The starting design is a 122-residue nanobody against the hydrogenase nickel incorporation protein HypA/HybF from Lachnospira. All structures and binding outcomes described here are computed, not measured.

Target sequence: MHEMSYCVRIVDEAIKAAVDNDIKEVSGVYVEVGEMTACVNELLLKAFSKAKLNTCLENATLHLTNQEVIAFCEDCQKEFKPSRENNYSCPICKGIHSHIVKGRDCVILRIEGE

Starting design: QVQLQESGGGSVQPGGSLTLSCAASGYSFSYYAMGWFRQAPGKENEGVAAINNRGTSTTYADSVKGRFTISRDNAKDTVYLRMNSLKPEDTAIYYCASFYTITLQPSRALYWGQGTQVTVSS

Structure prediction before any mutation:
């Protein structure tokens, strides 16, 4: 399952972060879901409920927020939202010299626990 | 909104000392690991020191080990960098940043401060 691959990585990263932060039992994991992942939030939650078992995250709640794709125009030095209507180009210079800065992946924002 | 504000920068002679402070607001500071980073003219941003959310673990760049000490006071929402035995190569703009876990990788920063200049010259 597409969402399971992301959840396995999130669990692995959160376990490492729990050790680094001296957290023995994780109670919450906060994740920013990038639009480019095409993840469905309900499926992420279901995958997490399975991936967390037998870990320090077993009783943790996964909290999701969604992040749209944001690009950075190299020529204008400004962020923009790429869209099909603008052929994924910069709305100021109409150029294509840009790269994605947000919305590509799932990103852990914080973890909570004792 | 999250704000990180550095202070305590300035000019010192080689061998001198400075202590930087970074005051945080707009979030629950005690949930975040913190780091100090620096950027010298013409150089890439590099990690200097980092501390976990509870202050129980720290890591340092090899170039500053034994000279710099990172600490935090979660009651004051503040992280510190005590810099001793300063050298001209320590001259840079110093930034604090927040992370979900301890790291010296600037690409993993969730929030950045405004920066404070440290200049070490004879």
């Amino acid at each position: 399952m597409h969402e399971m691959s992301y959840c396995v990585r999130i669990v692995d990263e959160a376990i490492k972060a729990a050790v680094d932060n001296d957290i023995k039992e994780v109670s919450g994991v906060y994740v920013e879901v990038g639009e480019m992942t095409a993840c469905v939030n309900e499926l992420l939650l279901k995958a997490f409920s399975k991936a967390k078992l037998n870990t320090c995250l077993e009783n943790a709640t996964l909290h999701l927020t969604n992040q749209e794709v944001i690009a950075f125009c190299e020529d204008c030095q400004k962020e923009f939202k790429p869209s099909r209507e603008n052929n994924y180009s910069c709305p100021i210079c109409k150029g294509i010299h840009s790269h994605i800065v947000k919305g590509r992946d799932c990103v852990i924002l914080r973890i909570e626990g004792e | 909104q999250v704000q990180l504000q550095e202070s305590g920068g300035g000019s010192v002679q080689p061998g001198g000392s400075l202590t930087l402070s970074c005051a945080a607001s707009g979030y629950s500071f005690s949930y975040y690991a913190m780091g100090w980073f620096r950027q010298a003219p013409g150089k890439e941003n590099e990690g200097v020191a980092a501390i976990n959310n509870r202050g129980t673990s720290t890591t340092y760049a090899d170039s500053v080990k034994g000279r710099f000490t990172i600490s935090r006071d979660n009651a004051k929402d503040t992280v510190y960098l005590r810099m001793n035995s300063l050298k001209p190569e320590d001259t840079a703009i110093y930034y604090c940043a927040s992370f979900y876990t301890i790291t010296l990788q600037p690409s993993r920063a969730l929030y950045w401060g405004q920066g404070t200049q440290v200049t070490v010259s004879s």

Numbering is sequential along each chain and follows no antibody scheme. The binder spans a target helix, the loop after it and a neighbouring strand. From CDR1, Tyr31 and Tyr32 rest on target Arg110 in the strand. From CDR2, Asn52, Asn53, Arg54 and Thr56 hydrogen bond along target Asp20, Asn21 and Asp22. From CDR3, Tyr100 lies against target Ala17 and Ile108, Thr101 and Ile102 meet target Asp20, and Leu110 touches target Leu109. Each mutant is made from the current lead, initially this design.

## Mutant 1

With Y32L+N52R in place, the binder is predicted to underperform the starting design. Binder Tyr32 lies against target Arg110, and binder Asn52 hydrogen bonds to the backbone of target Asp20. The mutant has no reliable pose, so neither mutation can be singled out.

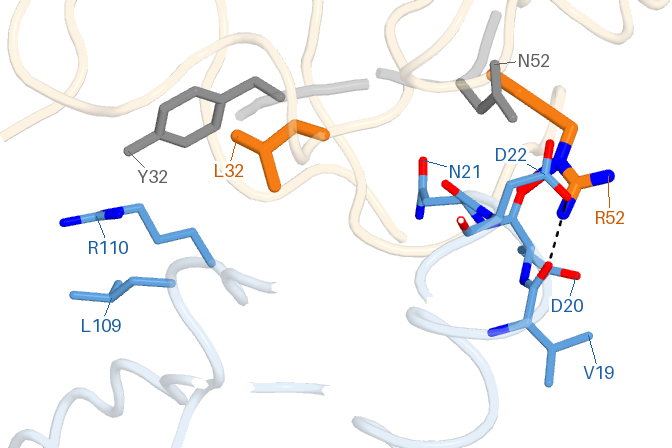
Y32L+N52R near target Asp20, Asn21 and Arg110, with old side chains gray, new ones orange and target residues blue. These views use one predicted model apiece and draw its polar contacts as dashes; the discussion ignores those that don't recur across predictions.

## Mutant 2

For S28G+T101V, predicted binding deteriorates. Binder Ser28 only grazes target Arg110, whereas binder Thr101 hydrogen bonds to target Asp20. Valine keeps threonine's shape without its hydroxyl, a possible cost, although the new contacts are uncertain.

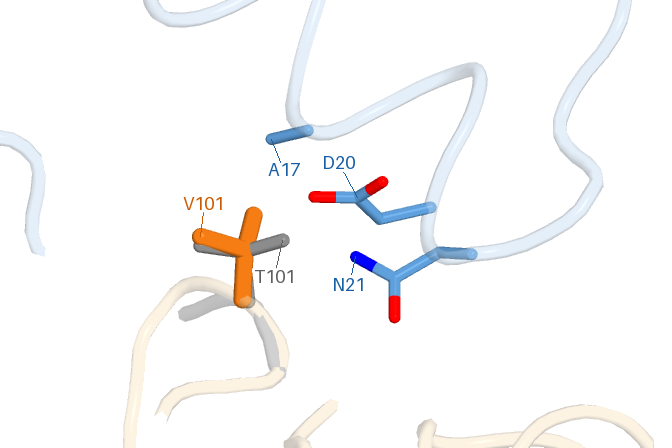
T101V, overlaid on the earlier pose, beside target Ala17, Asp20 and Asn21.

## Mutant 3

It would seem that N53G+I102P leaves predicted affinity lower. Binder Asn53 holds target Asn21 through packing and a backbone hydrogen bond, while binder Ile102 touches target Asp20. Both mutations alter backbone flexibility, but no dependable pose shows which matters.

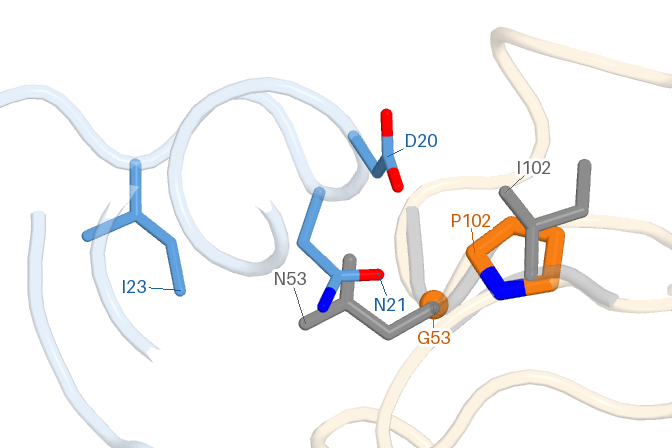
N53G+I102P, overlaid on the earlier pose, beside target Asp20, Asn21 and Ile23.

## Mutant 4

Consider S28K+Y100L: relative to the starting design, computed affinity is lowered. Lysine brings positive charge near target Arg110, and leucine replaces the ring lying on target Ala17 and Ile108. Repulsion or poorer packing could contribute, but the mutant cannot be placed with confidence.

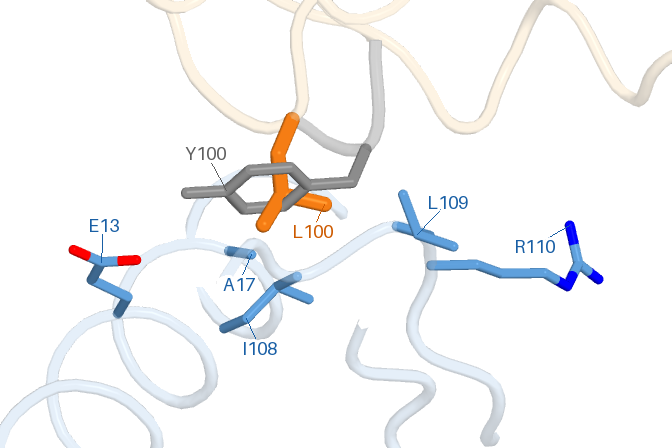
Y100L among target Glu13, Ala17, Ile108 and Leu109.

## Mutant 5

Y32T+I102P is predicted to favor binding. Binder Thr32 only brushes target Leu109 and Arg110, while binder Ser28 now settles against that arginine. Binder Pro102 keeps isoleucine's contact with target Asp20. Removing the ring may let CDR1 reseat, and proline may stiffen CDR3. This mutant becomes the current lead.

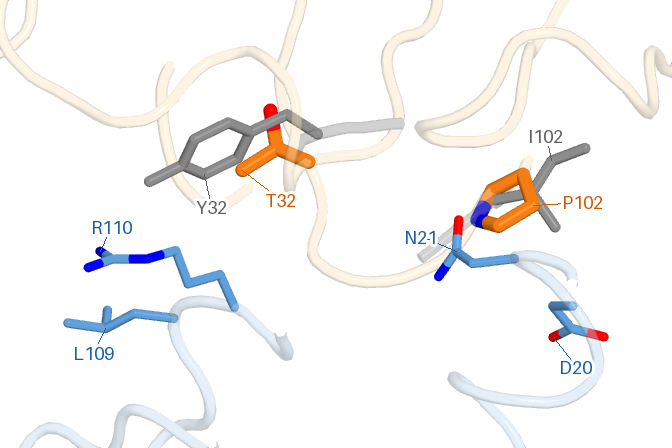
Y32T+I102P with target Asp20, Asn21, Leu109 and Arg110.

## Mutant 6

The Y100P+Y111D mutant looks about level with the current lead in predicted binding. Binder Pro100 retains contact with target Ile108 and the backbone hydrogen bond to target Asn21, but gives up tyrosine's contact with target Ala17 and its hydrogen bond to target Glu13. Binder Asp111 loses a faint contact with target Leu109. Binder Tyr27 replaces Tyr31 against target Arg110, so the changes may offset one another. Neither mutation is kept.

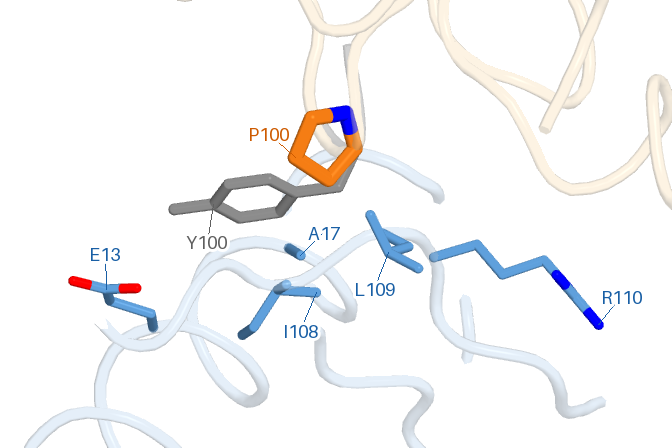
Y100P among target Glu13, Ala17 and Ile108.

## Mutant 7

With T32H+Y100I in place, the binder is predicted to outbind the current lead. Unlike threonine, binder His32 hydrogen bonds to the backbone of target Leu109 and sits against target Arg110, to which binder Ser28 gains a hydrogen bond. Binder Ile100 loses the bond to target Glu13, keeps tyrosine's other contacts and adds target Leu109. Histidine's polar ring plausibly suits the exposed strand backbone, and isoleucine the nonpolar patch beside it. Both are carried forward.

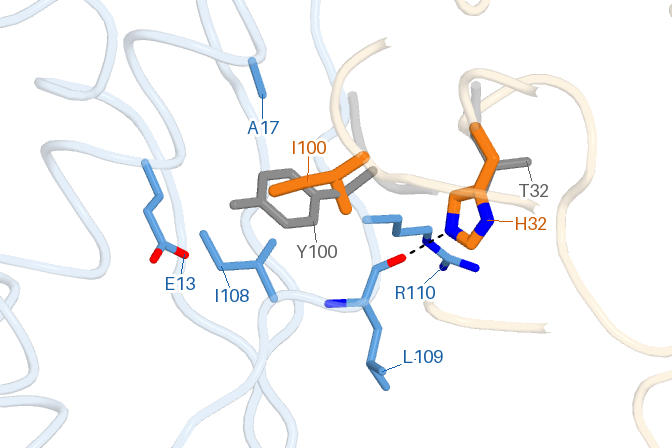
T32H+Y100I with target Ala17, Ile108, Leu109 and Arg110.

## Mutant 8

For S28A+I100F, modelled binding deteriorates sharply, and no reliable pose emerges. Alanine lacks the hydroxyl that binder Ser28 offers target Arg110, and phenylalanine may fit less well than isoleucine between target Ala17 and Ile108.

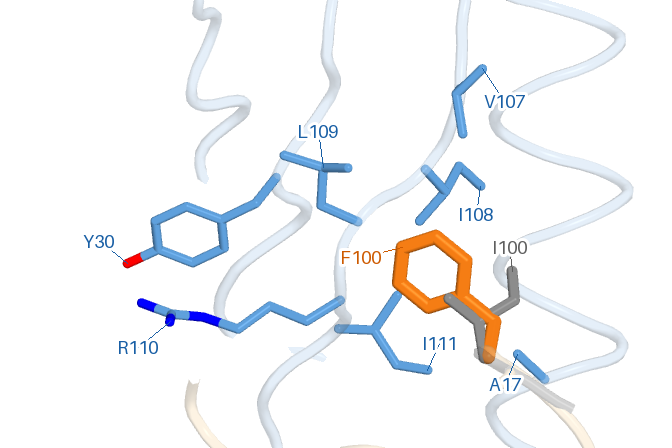
I100F, overlaid on the earlier pose, beside target Ala17, Ile108 and Leu109.

## Mutant 9

It would seem that I100Y+T101G leaves computed affinity far lower. The pair replaces binder Ile100 on the nonpolar patch and strips away the Thr101 side chain beside target Asp20. Earlier leads accommodate Tyr100, so glycine may contribute by loosening CDR3, but the new arrangement is unresolved.

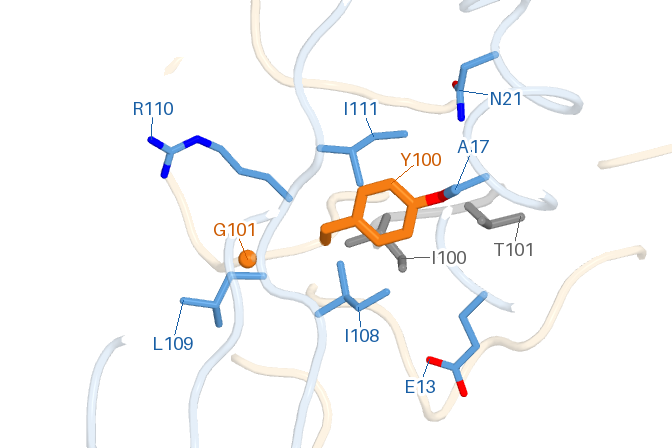
I100Y+T101G near target Glu13, Ala17, Asn21 and Ile108.

## Mutant 10

Consider N52P+R54K: against the current lead, predicted affinity is greatly lowered. Binder Asn52 hydrogen bonds to the target backbone at Asp20, and binder Arg54 does so at Asp22 and Gly113. Proline cannot donate a hydrogen bond and lysine lacks arginine's forked head, which may explain why no clear pose forms.

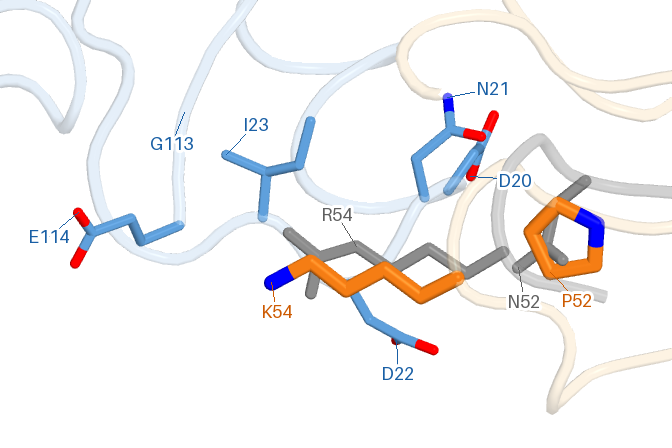
N52P+R54K near target Asp20, Asn21, Asp22 and Gly113.

## Mutant 11

N52P+T56W is predicted to strongly disfavor binding. Binder Asn52 is again removed, and a bulky indole replaces binder Thr56, a hydrogen bond partner of target Asp22. This acidic stretch may prefer small polar neighbours, though the mutant's placement is uncertain.

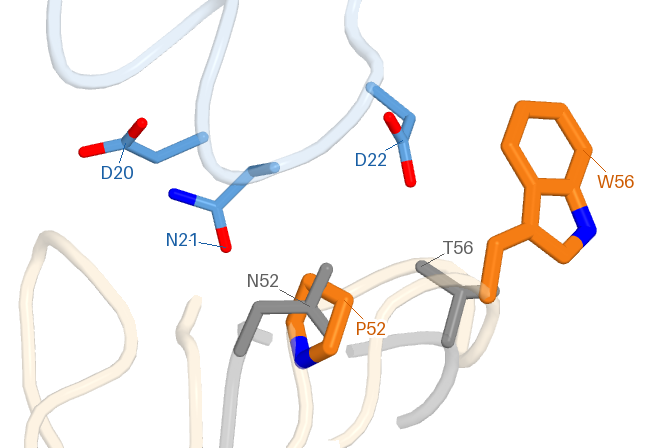
N52P+T56W beside target Asp20, Asn21 and Asp22.

## Mutant 12

The H32Y+N53H mutant looks like a large step backward in predicted binding. Larger side chains replace binder His32, bonded to the backbone of target Leu109, and binder Asn53, nestled against target Asn21. Crowding is possible at either site, with no trustworthy pose to confirm it.

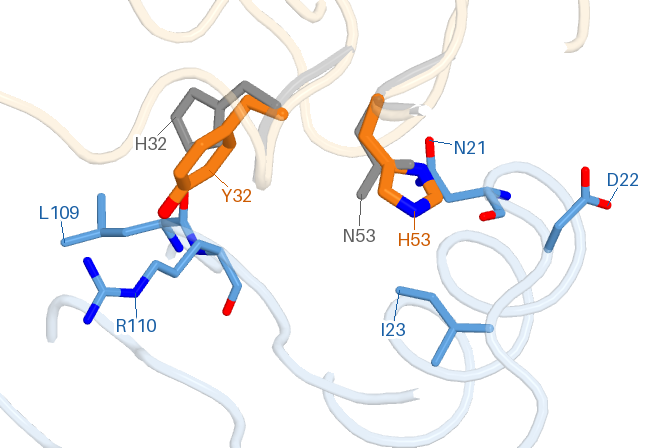
H32Y+N53H, overlaid on the earlier pose, near target Asn21, Leu109 and Arg110.

## Mutant 13

With S28R+P102M in place, the binder is expected to fall far short of the current lead. Arginine at binder position 28 could repel target Arg110, serine's hydrogen bond partner, and methionine removes proline's rigidity beside target Asp20. Without a settled pose, both remain inferences.

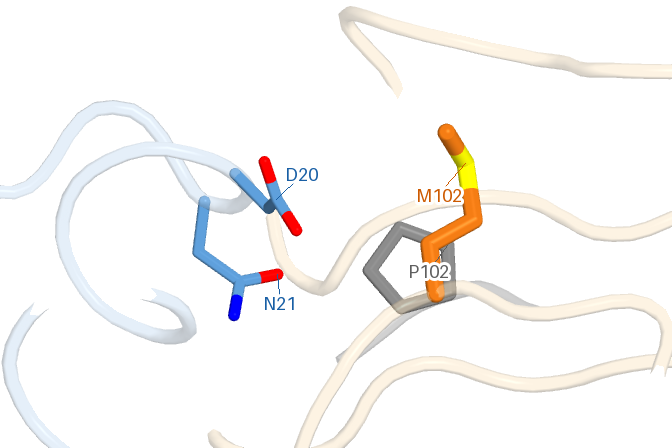
P102M, overlaid on the earlier pose, beside target Asp20 and Asn21.

## Mutant 14

For T101W+L110V, computed binding deteriorates severely. Tryptophan may be too large where binder Thr101 meets target Asp20, and valine too short where binder Leu110 reaches target Leu109. The modelled complex is too uncertain to distinguish these possibilities.

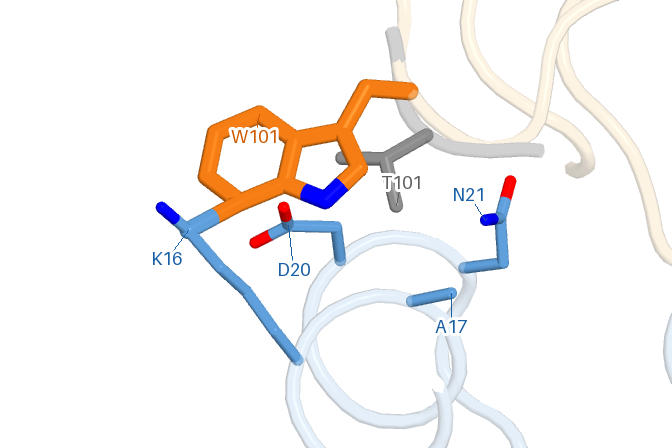
T101W near target Lys16, Ala17, Asp20 and Asn21.

## Mutant 15

It would seem that H32Y+I100Y leaves predicted affinity much lower, with no dependable pose. The pair removes binder His32 and Ile100, both partners of target Leu109, leaving the starting design with only I102P. Proline alone therefore appears insufficient to explain the gain in mutant 5, which differs only in having Thr32.

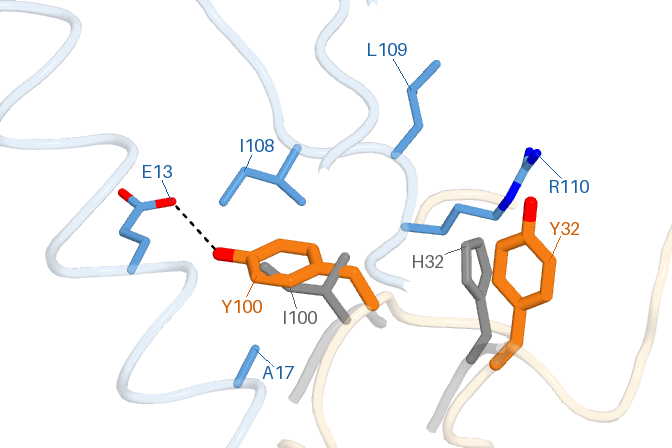
H32Y+I100Y with target Ala17, Ile108, Leu109 and Arg110.

## Mutant 16

Consider Y31I+T101N: relative to the current lead, modelled affinity is steeply lowered. Binder position 31 loses the ring that covers target Arg110 and Glu112, and asparagine alters the shape presented to target Asp20. Either could spoil the fit, but the new contacts cannot be assigned.

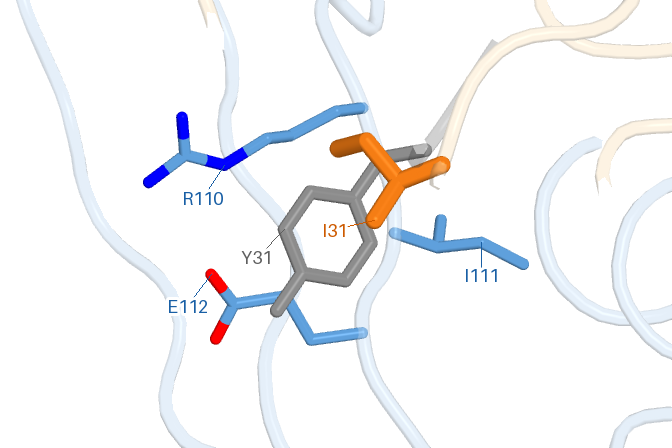
Y31I, overlaid on the earlier pose, beside target Arg110, Ile111 and Glu112.

## Mutant 17

R54A+P102I is predicted to heavily disfavor binding, and yields no convincing pose. Alanine cannot reproduce the hydrogen bonds from binder Arg54 to target Asp22 and Gly113. Isoleucine does contact target Asp20 in the starting design, so the lost arginine is a plausible cause, though not an isolated one.

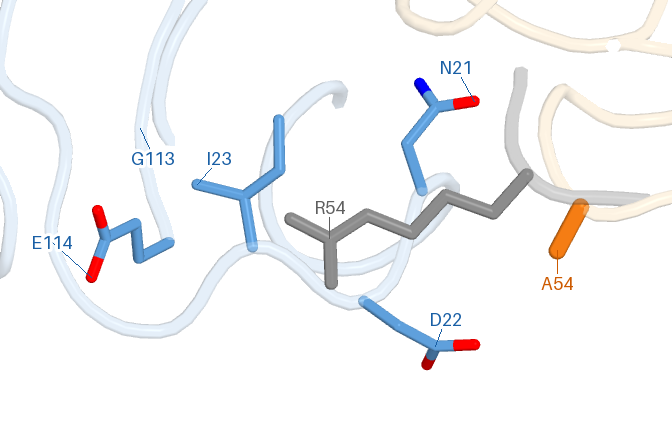
R54A near target Asp22, Ile23 and Gly113.

## Mutant 18

The Y31W+S107G mutant looks like a large improvement in predicted binding. Binder Trp31 keeps tyrosine's contacts with target Arg110 and Glu112 and extends to target Ile23 and Gly113, although binder Ser28 loses its hydrogen bond to target Arg110. The broader ring probably helps by bridging strand and loop. Binder position 107 has no stable target contact before or after, but glycine could act indirectly. This mutant becomes the current lead.

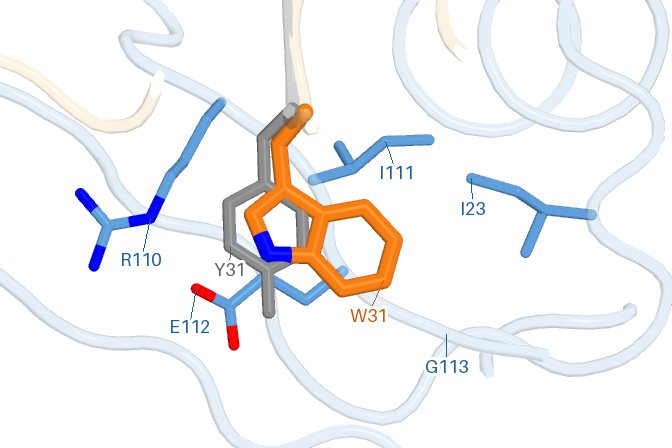
Y31W with target Ile23, Arg110, Glu112 and Gly113.

## Mutant 19

With P102E+Y111F in place, the binder is predicted to greatly underperform the current lead. Binder Glu102 trades proline's contact with target Asp20 for a salt bridge to target Lys16, and binder Phe111 loses a light touch on target Leu109. The pose shifts, adding contacts with target Asn21 and a salt bridge from binder Arg54 to target Asp22. However, binder Trp31 leaves target Arg110 and Gly113, and binder Asn52 loses its bond to the target backbone. These losses apparently outweigh the new charge pairs.

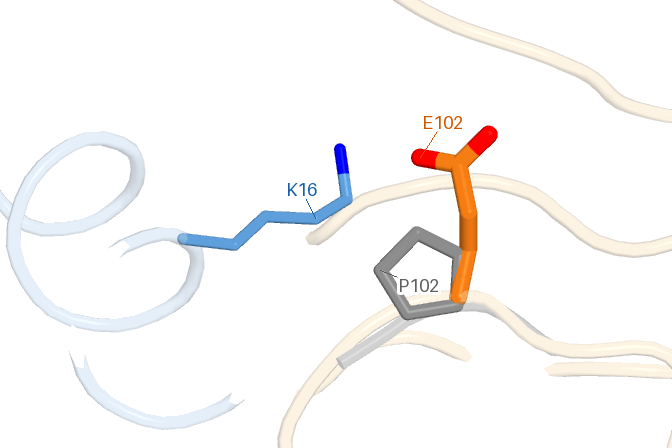
P102E beside target Lys16, with the old binder overlaid on the new pose.

## The final design

Mutant 18 is the best overall, with a confidently modelled interface and far better predicted binding than the start. It carries Y31W+Y32H+Y100I+I102P+S107G.

Final sequence: QVQLQESGGGSVQPGGSLTLSCAASGYSFSWHAMGWFRQAPGKENEGVAAINNRGTSTTYADSVKGRFTISRDNAKDTVYLRMNSLKPEDTAIYYCASFITPTLQPGRALYWGQGTQVTVSS

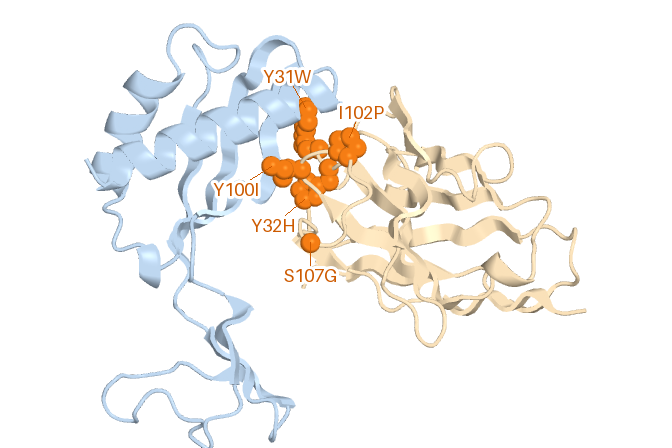
The final complex, with the target pale blue, the binder pale orange and side chains that differ from the start as orange spheres.

Along the target strand, the predictions favor a broad aromatic at binder position 31 and a compact hydrogen bonding residue at 32, here tryptophan and histidine. In CDR2, they favor keeping Asn52, Asn53, Arg54 and Thr56, which bond to the end of the target helix and the adjoining loop, partly through the target backbone. In CDR3, they favor Ile100 on the nonpolar patch of target Ala17 and Ile108, with compact Thr101 and Pro102 against target Asp20. Binder Leu110 also rests on target Leu109, and binder Arg108 forms a salt bridge with target Glu13.

The predictions disfavor disturbing CDR2, placing positive charge at binder position 28, replacing His32 with tyrosine or Ile100 with an aromatic, substituting Thr101, and gaining salt bridges at the expense of existing packing and backbone hydrogen bonds. Because the mutations come in pairs, these preferences at single positions remain inferences.